# Varying a minibinder against a Ferrimonas DUF2947 protein

The target is a DUF2947 domain-containing protein from Ferrimonas.

Target sequence: MKYSDFSLYPYLWVFKRDDMGVDPVDMDQIKPLTPRAADELWQAQISKNGNHCTDLRKGDWAKNQNTWTTETRWDHAFEADDSALPEAVGEQLEWDPNTVVWICYGSDHVVETNWRVFRRNWKCFLFADEAALVIGKRRQQALFFVDDTTLRIGNRPG

Starting binder: MDVLERNFSIIIKADKSNEELVEDFFSHFLSQLYFAKSEEKIERIKELFEIYSPKLIEKLKENQ

Backbone model:
Amino acid sequence: MKYSDFSLYPYLWVFKRDDMGVDPVDMDQIKPLTPRAADELWQAQISKNGNHCTDLRKGDWAKNQNTWTTETRWDHAFEADDSALPEAVGEQLEWDPNTVVWICYGSDHVVETNWRVFRRNWKCFLFADEAALVIGKRRQQALFFVDDTTLRIGNRPG
Amino acid sequence: MDVLERNFSIIIKADKSNEELVEDFFSHFLSQLYFAKSEEKIERIKELFEIYSPKLIEKLKENQ
Repeated sequence: MKYSDFSLYPYLWVFKRDDMGVDPVDMDQIKPLTPRAADELWQAQISKNGNHCTDLRKGDWAKNQNTWTTETRWDHAFEADDSALPEAVGEQLEWDPNTVVWICYGSDHVVETNWRVFRRNWKCFLFADEAALVIGKRRQQALFFVDDTTLRIGNRPG
Repeated sequence: MDVLERNFSIIIKADKSNEELVEDFFSHFLSQLYFAKSEEKIERIKELFEIYSPKLIEKLKENQ
């Protein structure tokens, strides 16, 4: 896996905001992929023909309604004063804190971190772009932040 | 309201200094343009800039 220089990441400013600031220990574990590595992961795991989470194609697993077992809201949790994800996430995902996760915005925009860092800082990741798929390395469960309100939880095919 | 518009709204409503408001506003605008991959997305970003930049200016004047 190849990583880009975080100091040149266009959304660095989001993670550095004092009102959304990320603990320095967590910051060291946020790793944007190079555009090439992002594209390879995106084509292998998300979509061969779509290039963004708002432009997925028929046949992509995230477009299949059978993928998603739960749909809930995320906007109230995003606006709350704490860092808690929507309750449905904790009820359904029991990933180890060290589980490698990929936040996939588009074919050239994937960020690698771990589940602990994502849980603690998810509001920063969702401030960066309008939609995101979150997948775990060697995990079938997935999160889809579809738009400004809708979060889907489900299982990608094996 | 999409996430892009909501974030512009959050930025201009923040209780921050004029320097910080300007920095956040243009940083958001520029980071969205960096990743925009379609004419439709670029036009949406332009549309929101046109809506929210006068609102930013109003906030800056109120803070003086």

All structures and changes in binding described here are computed predictions, not measurements.

## Helix 2 and its flanking helices

Trial 1 applies S31F+K41Y to the starting binder and scores far below it. Originally, S31 in helix 2 sits against target P10 and Y11 and hydrogen-bonds to target W13, while K41 in helix 3 forms salt bridges with target D129 and E130. The variant cannot be placed reliably, and either crowding at position 31 or the lost charge could be responsible.

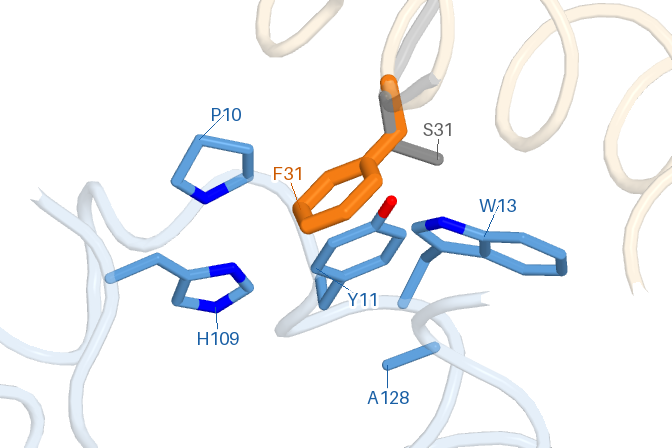
S31F, overlaid on the earlier pose, is shown with the old side chain gray, the new one orange and target residues including P10, Y11 and W13 blue. Here and below, any dashes link polar atoms that lie close in one sampled model; the text follows the consensus of the predictions, so the two can differ.

In trial 2, D24Y+S31W is predicted to be very damaging. Both original helix 2 residues touch target W13, and with aromatic replacements the binding mode is uncertain. There may be too little room for rings, though neither mutation is isolated.

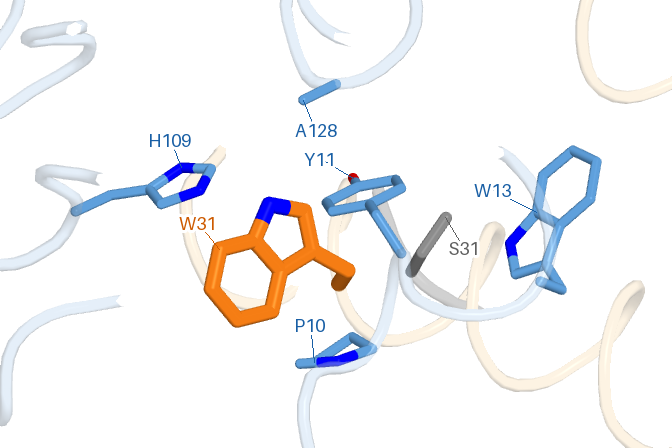
S31W is shown with target P10, Y11 and W13.

I10Q+K41E, in trial 3, ranks lower than the start. Binder I10 in helix 1 offers target F127 a hydrophobic surface, which glutamine makes more polar, while glutamate at position 41 would face the acidic target D129 and E130. Either could hurt, and no dependable structure separates them.

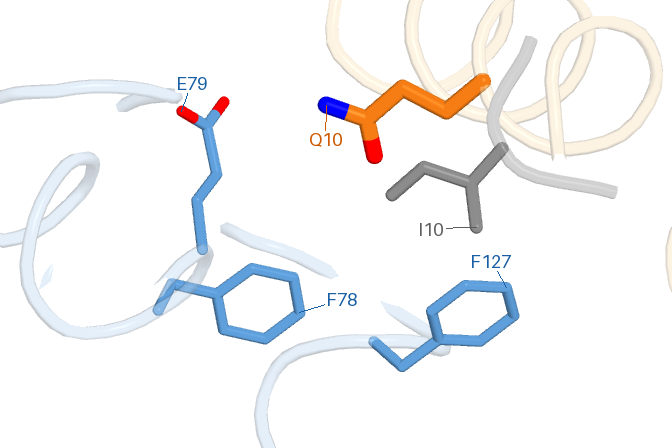
I10Q appears beside target F78, E79 and F127.

Trial 4, Q32F, is predicted to strongly destabilize the complex. From helix 2, Q32 hydrogen-bonds to target Y11 and the backbone of target A128. The variant's placement is unresolved, but a phenyl ring cannot supply those bonds and may be too bulky.

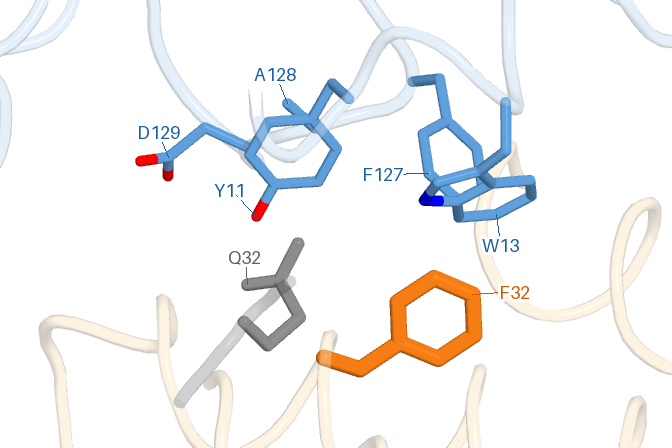
Q32F is drawn among target Y11, W13 and A128.

## Helix 1 and the far end of helix 2

R6L, in trial 5, is expected to hurt. Binder R6 in helix 1 lies against target F78, and arginine suits aromatic neighbors through its long chain and flat, positive tip. Leucine may lack the reach or the charge, though its own contacts are uncertain.

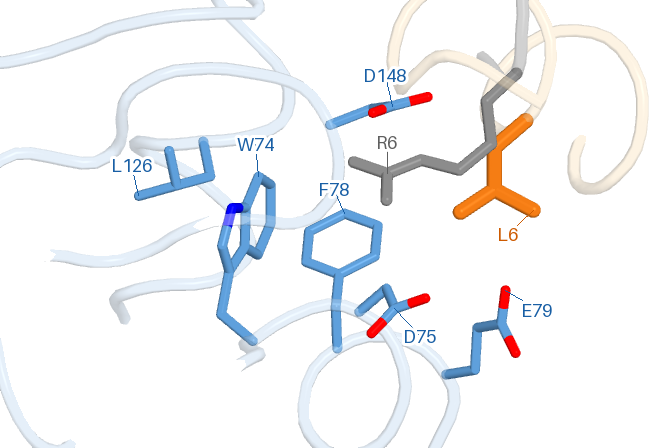
R6L is shown near target W74, F78 and D148.

Trial 6 tries R6D, which ranks far lower than the start. Again no trustworthy complex emerges. Aspartate plausibly gives up the packing against target F78 while bringing negative charge toward target D75 and D148.

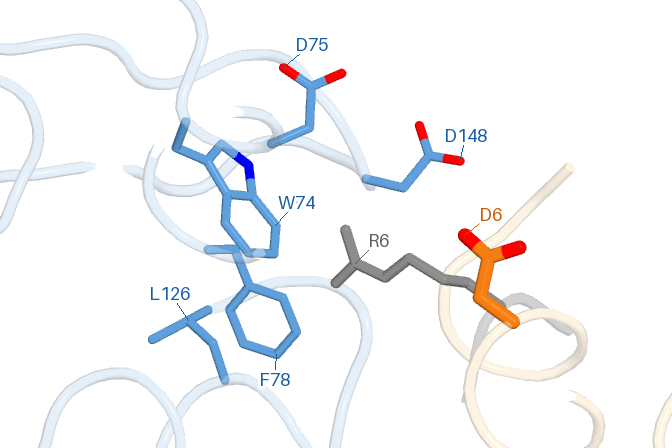
R6D appears with target D75, F78 and D148.

With F35I, trial 7 scores below the start. Binder F35, late in helix 2, rests against target P10, Y11 and H109. Isoleucine is also hydrophobic, so the broad, flat ring probably matters, although the variant's pose is too uncertain to confirm this.

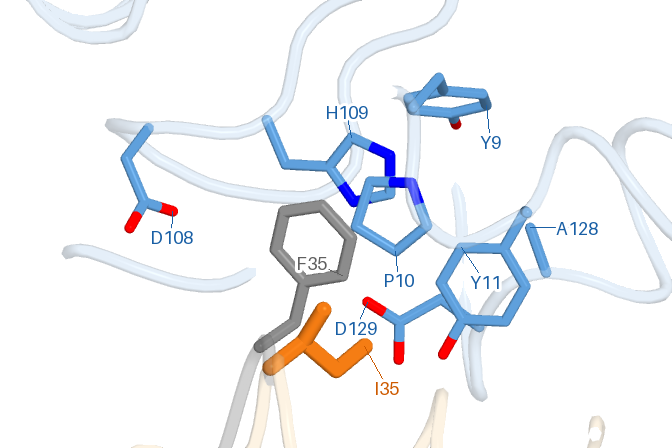
Target P10, Y11 and H109 are drawn around F35I.

Trial 8, V3Y, is predicted to be advantageous. In helix 1, V3 touches target E130 and D148, whereas tyrosine lies along target A128, D129 and E130. Covering this loop may outweigh the accompanying loss of contact between binder R6 and target F78. V3Y is carried forward as the best design so far.

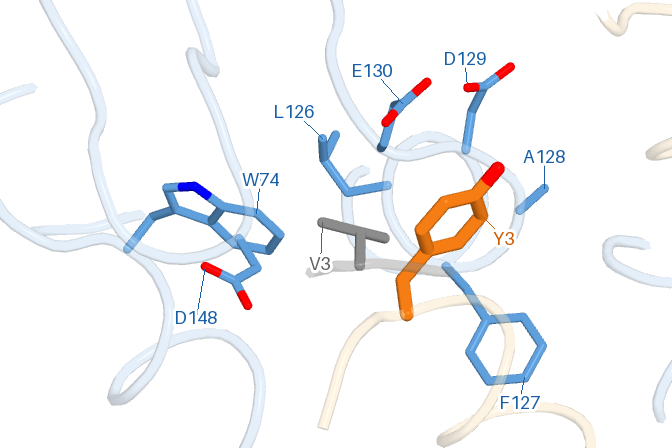
V3Y is shown with target A128, D129, E130 and D148.

Adding I10V+F35A in trial 9 is predicted to be very damaging. Binder I10 now only grazes target R17 and F127, while binder F35 still covers target P10, Y11 and H109. Losing the ring is a plausible cause, but the mutations come together and yield no reliable structure.

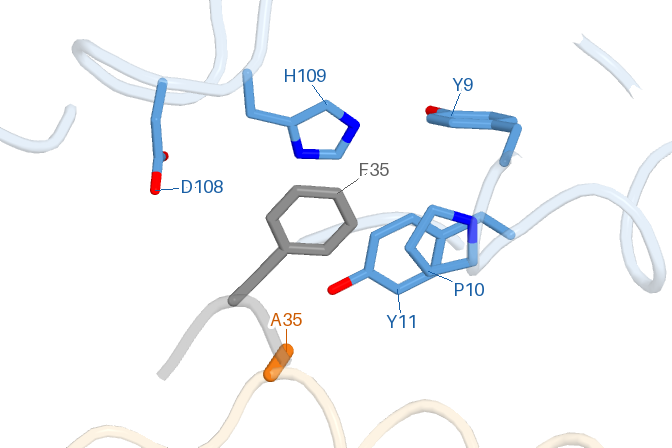
F35A appears beside target P10, Y11 and H109.

## Around target Y11 and A128

Q32T, in trial 10, ranks lower than the best design so far. The shorter threonine loses glutamine's hydrogen bonds to target Y11 and A128, and only brushes Y11. Elsewhere, binder Y3 gains a hydrogen bond to target D129, and binder R6 meets target F78 and bonds to the backbone of target L126, apparently without compensating.

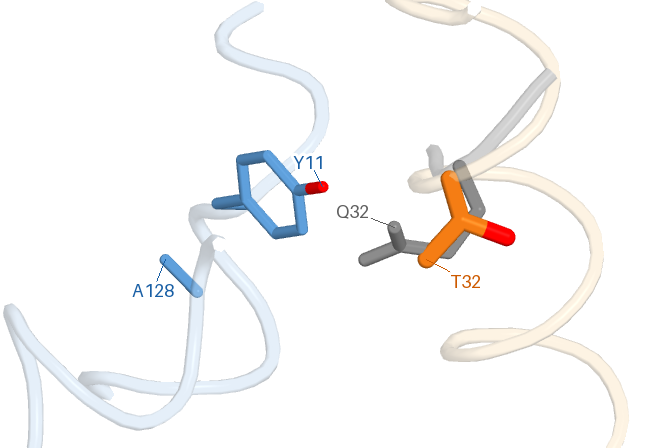
Q32T is drawn with target Y11 and A128.

Trial 11, Y3F, scores far below the best design so far. Phenylalanine keeps tyrosine's packing against target A128, D129 and E130, adds target F127, and hydrogen-bonds through its backbone to target D148. Binder R6 also regains target F78. These contacts do not explain why removing the hydroxyl costs so much.

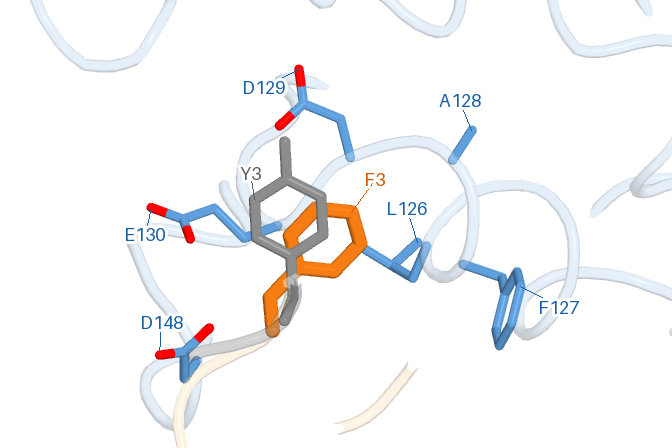
Y3F is shown along target F127, A128, D129 and E130.

In trial 12, S31Y is expected to hurt greatly. Serine fits against target P10, Y11 and W13, whereas the tyrosine variant finds no convincing placement. This lone mutation suggests that the site is too tight for a ring, consistent with trials 1 and 2.

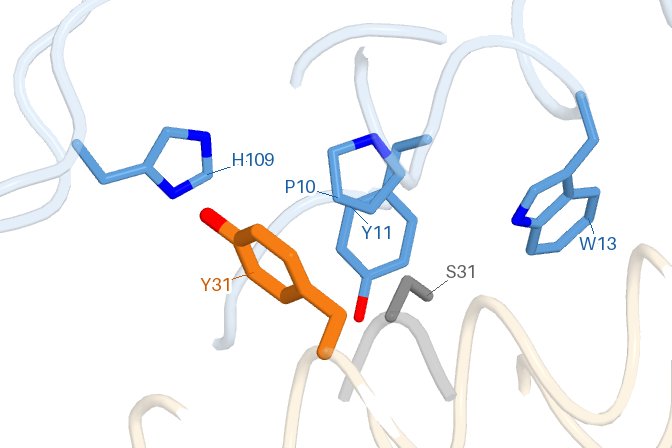
S31Y appears among target P10, Y11, W13 and H109.

## The loop after helix 1 and the face of helix 2

Trial 13, K16F, is predicted to strongly stabilize the complex. In the best design so far, binder loop residue K16 holds its positive charge near target R17. Phenylalanine instead lies against target R17, D18 and D19, probably relieving repulsion while adding packing, since even charged residues have carbon surfaces that a ring can cover. K16F is kept alongside V3Y.

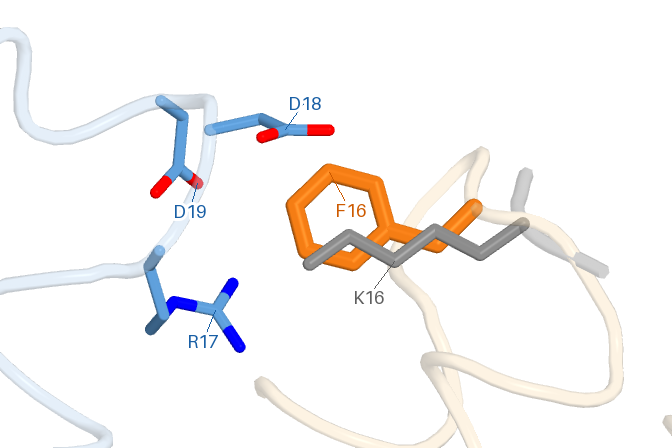
K16F is shown with target R17, D18 and D19.

S31A, in trial 14, ranks lower than this new design. Both side chains touch target P10 and Y11, and serine shows no bond to target W13 in this background, so local contacts do not explain the drop. The effect may be indirect: binder Y3 trades packing against target A128 for a hydrogen bond to target D129, and binder R6 loses a bond to the backbone of target F127.

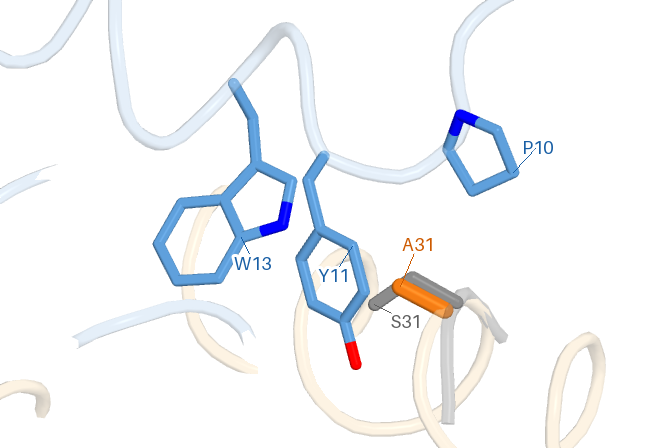
S31A is drawn beside target P10, Y11 and W13.

Trial 15 introduces F35N, which is predicted to severely destabilize the complex. A small polar amide replaces the ring that covers target P10, Y11 and H109. Its contacts cannot be assigned, but the result suggests that this patch needs a broad nonpolar partner.

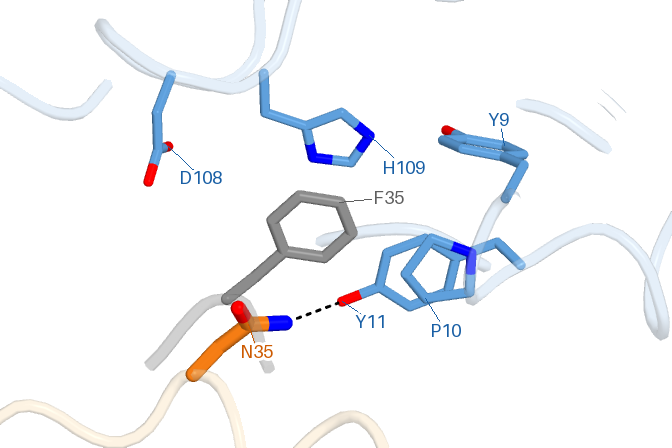
F35N appears with target P10, Y11 and H109.

A14Q+F35V, in trial 16, scores far below the best design so far. Binder loop residue A14 only skims target R17, while valine removes the ring facing target P10, Y11 and H109. The pose is uncertain and neither mutation is isolated, but the outcome matches the other replacements of binder F35.

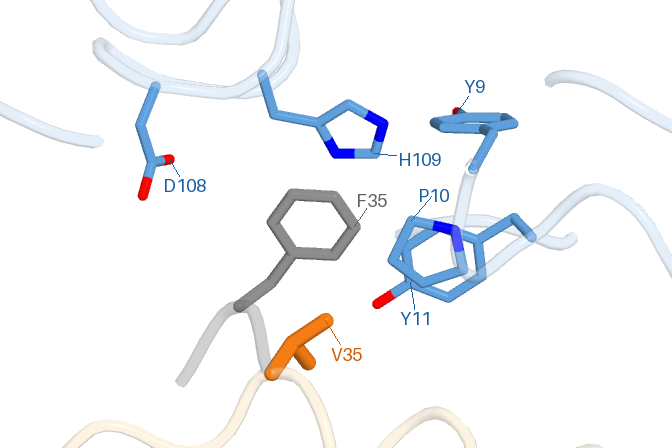
F35V is shown near target P10, Y11 and H109.

## Helices 1 and 2 along the target loops

Trial 17 combines Y3V+Q32T and ranks higher than the best design so far, so both mutations are kept. Valine gives up target A128 and D129 and sits against target E130 and D148. Threonine retains the hydrogen bond to target Y11 but not the one to target A128. Meanwhile, binder L4 reaches target E130, and binder R6 meets target W74 and switches its hydrogen bond from the backbone of target F127 to that of target D148.

Taken singly, before K16F, valine ranks below tyrosine and threonine below glutamine. Together they may let helix 1 settle differently, so a residue's value appears to depend on the rest of the binder.

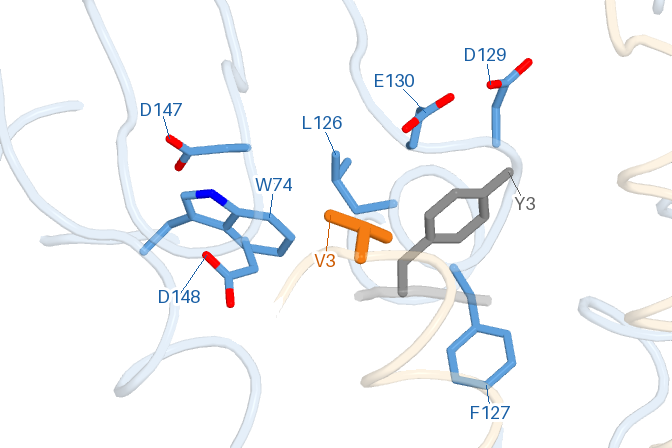
Y3V is drawn with target W74, D129, E130 and D148.

## The whole interface

The best design overall comes from trial 17. With position 3 back to valine, it differs from the start by K16F+Q32T, scores far above it and has a confidently predicted interface.

Final binder: MDVLERNFSIIIKADFSNEELVEDFFSHFLSTLYFAKSEEKIERIKELFEIYSPKLIEKLKENQ

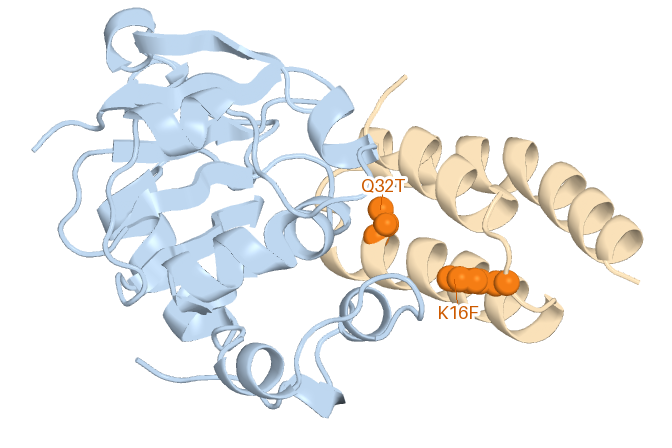
The final complex is shown with the target pale blue, the binder pale orange and the side chains changed by K16F+Q32T as orange spheres.

The predictions favor a binder whose helix 2 covers target P10, Y11 and W13, with a small serine at position 31 and phenylalanine at 35. Binder position 32 suits a polar side chain that can hydrogen-bond to target Y11, either glutamine or, in the final background, threonine. The clearest single gain comes from phenylalanine at binder position 16, against target R17, D18 and D19.

In helix 1, the predictions favor arginine at position 6 beside target W74 and F78, and valine or tyrosine at position 3, depending on context. The final model also keeps binder N7, I10 and I11 against target F127, binder K37 paired with target D108, and binder K41 with target D129 and E130, although no trial isolates their contributions. The changes to avoid in the binder are aromatic bulk at 31 or 32, alanine at 31, smaller side chains at 35, leucine or aspartate at 6, and phenylalanine at 3.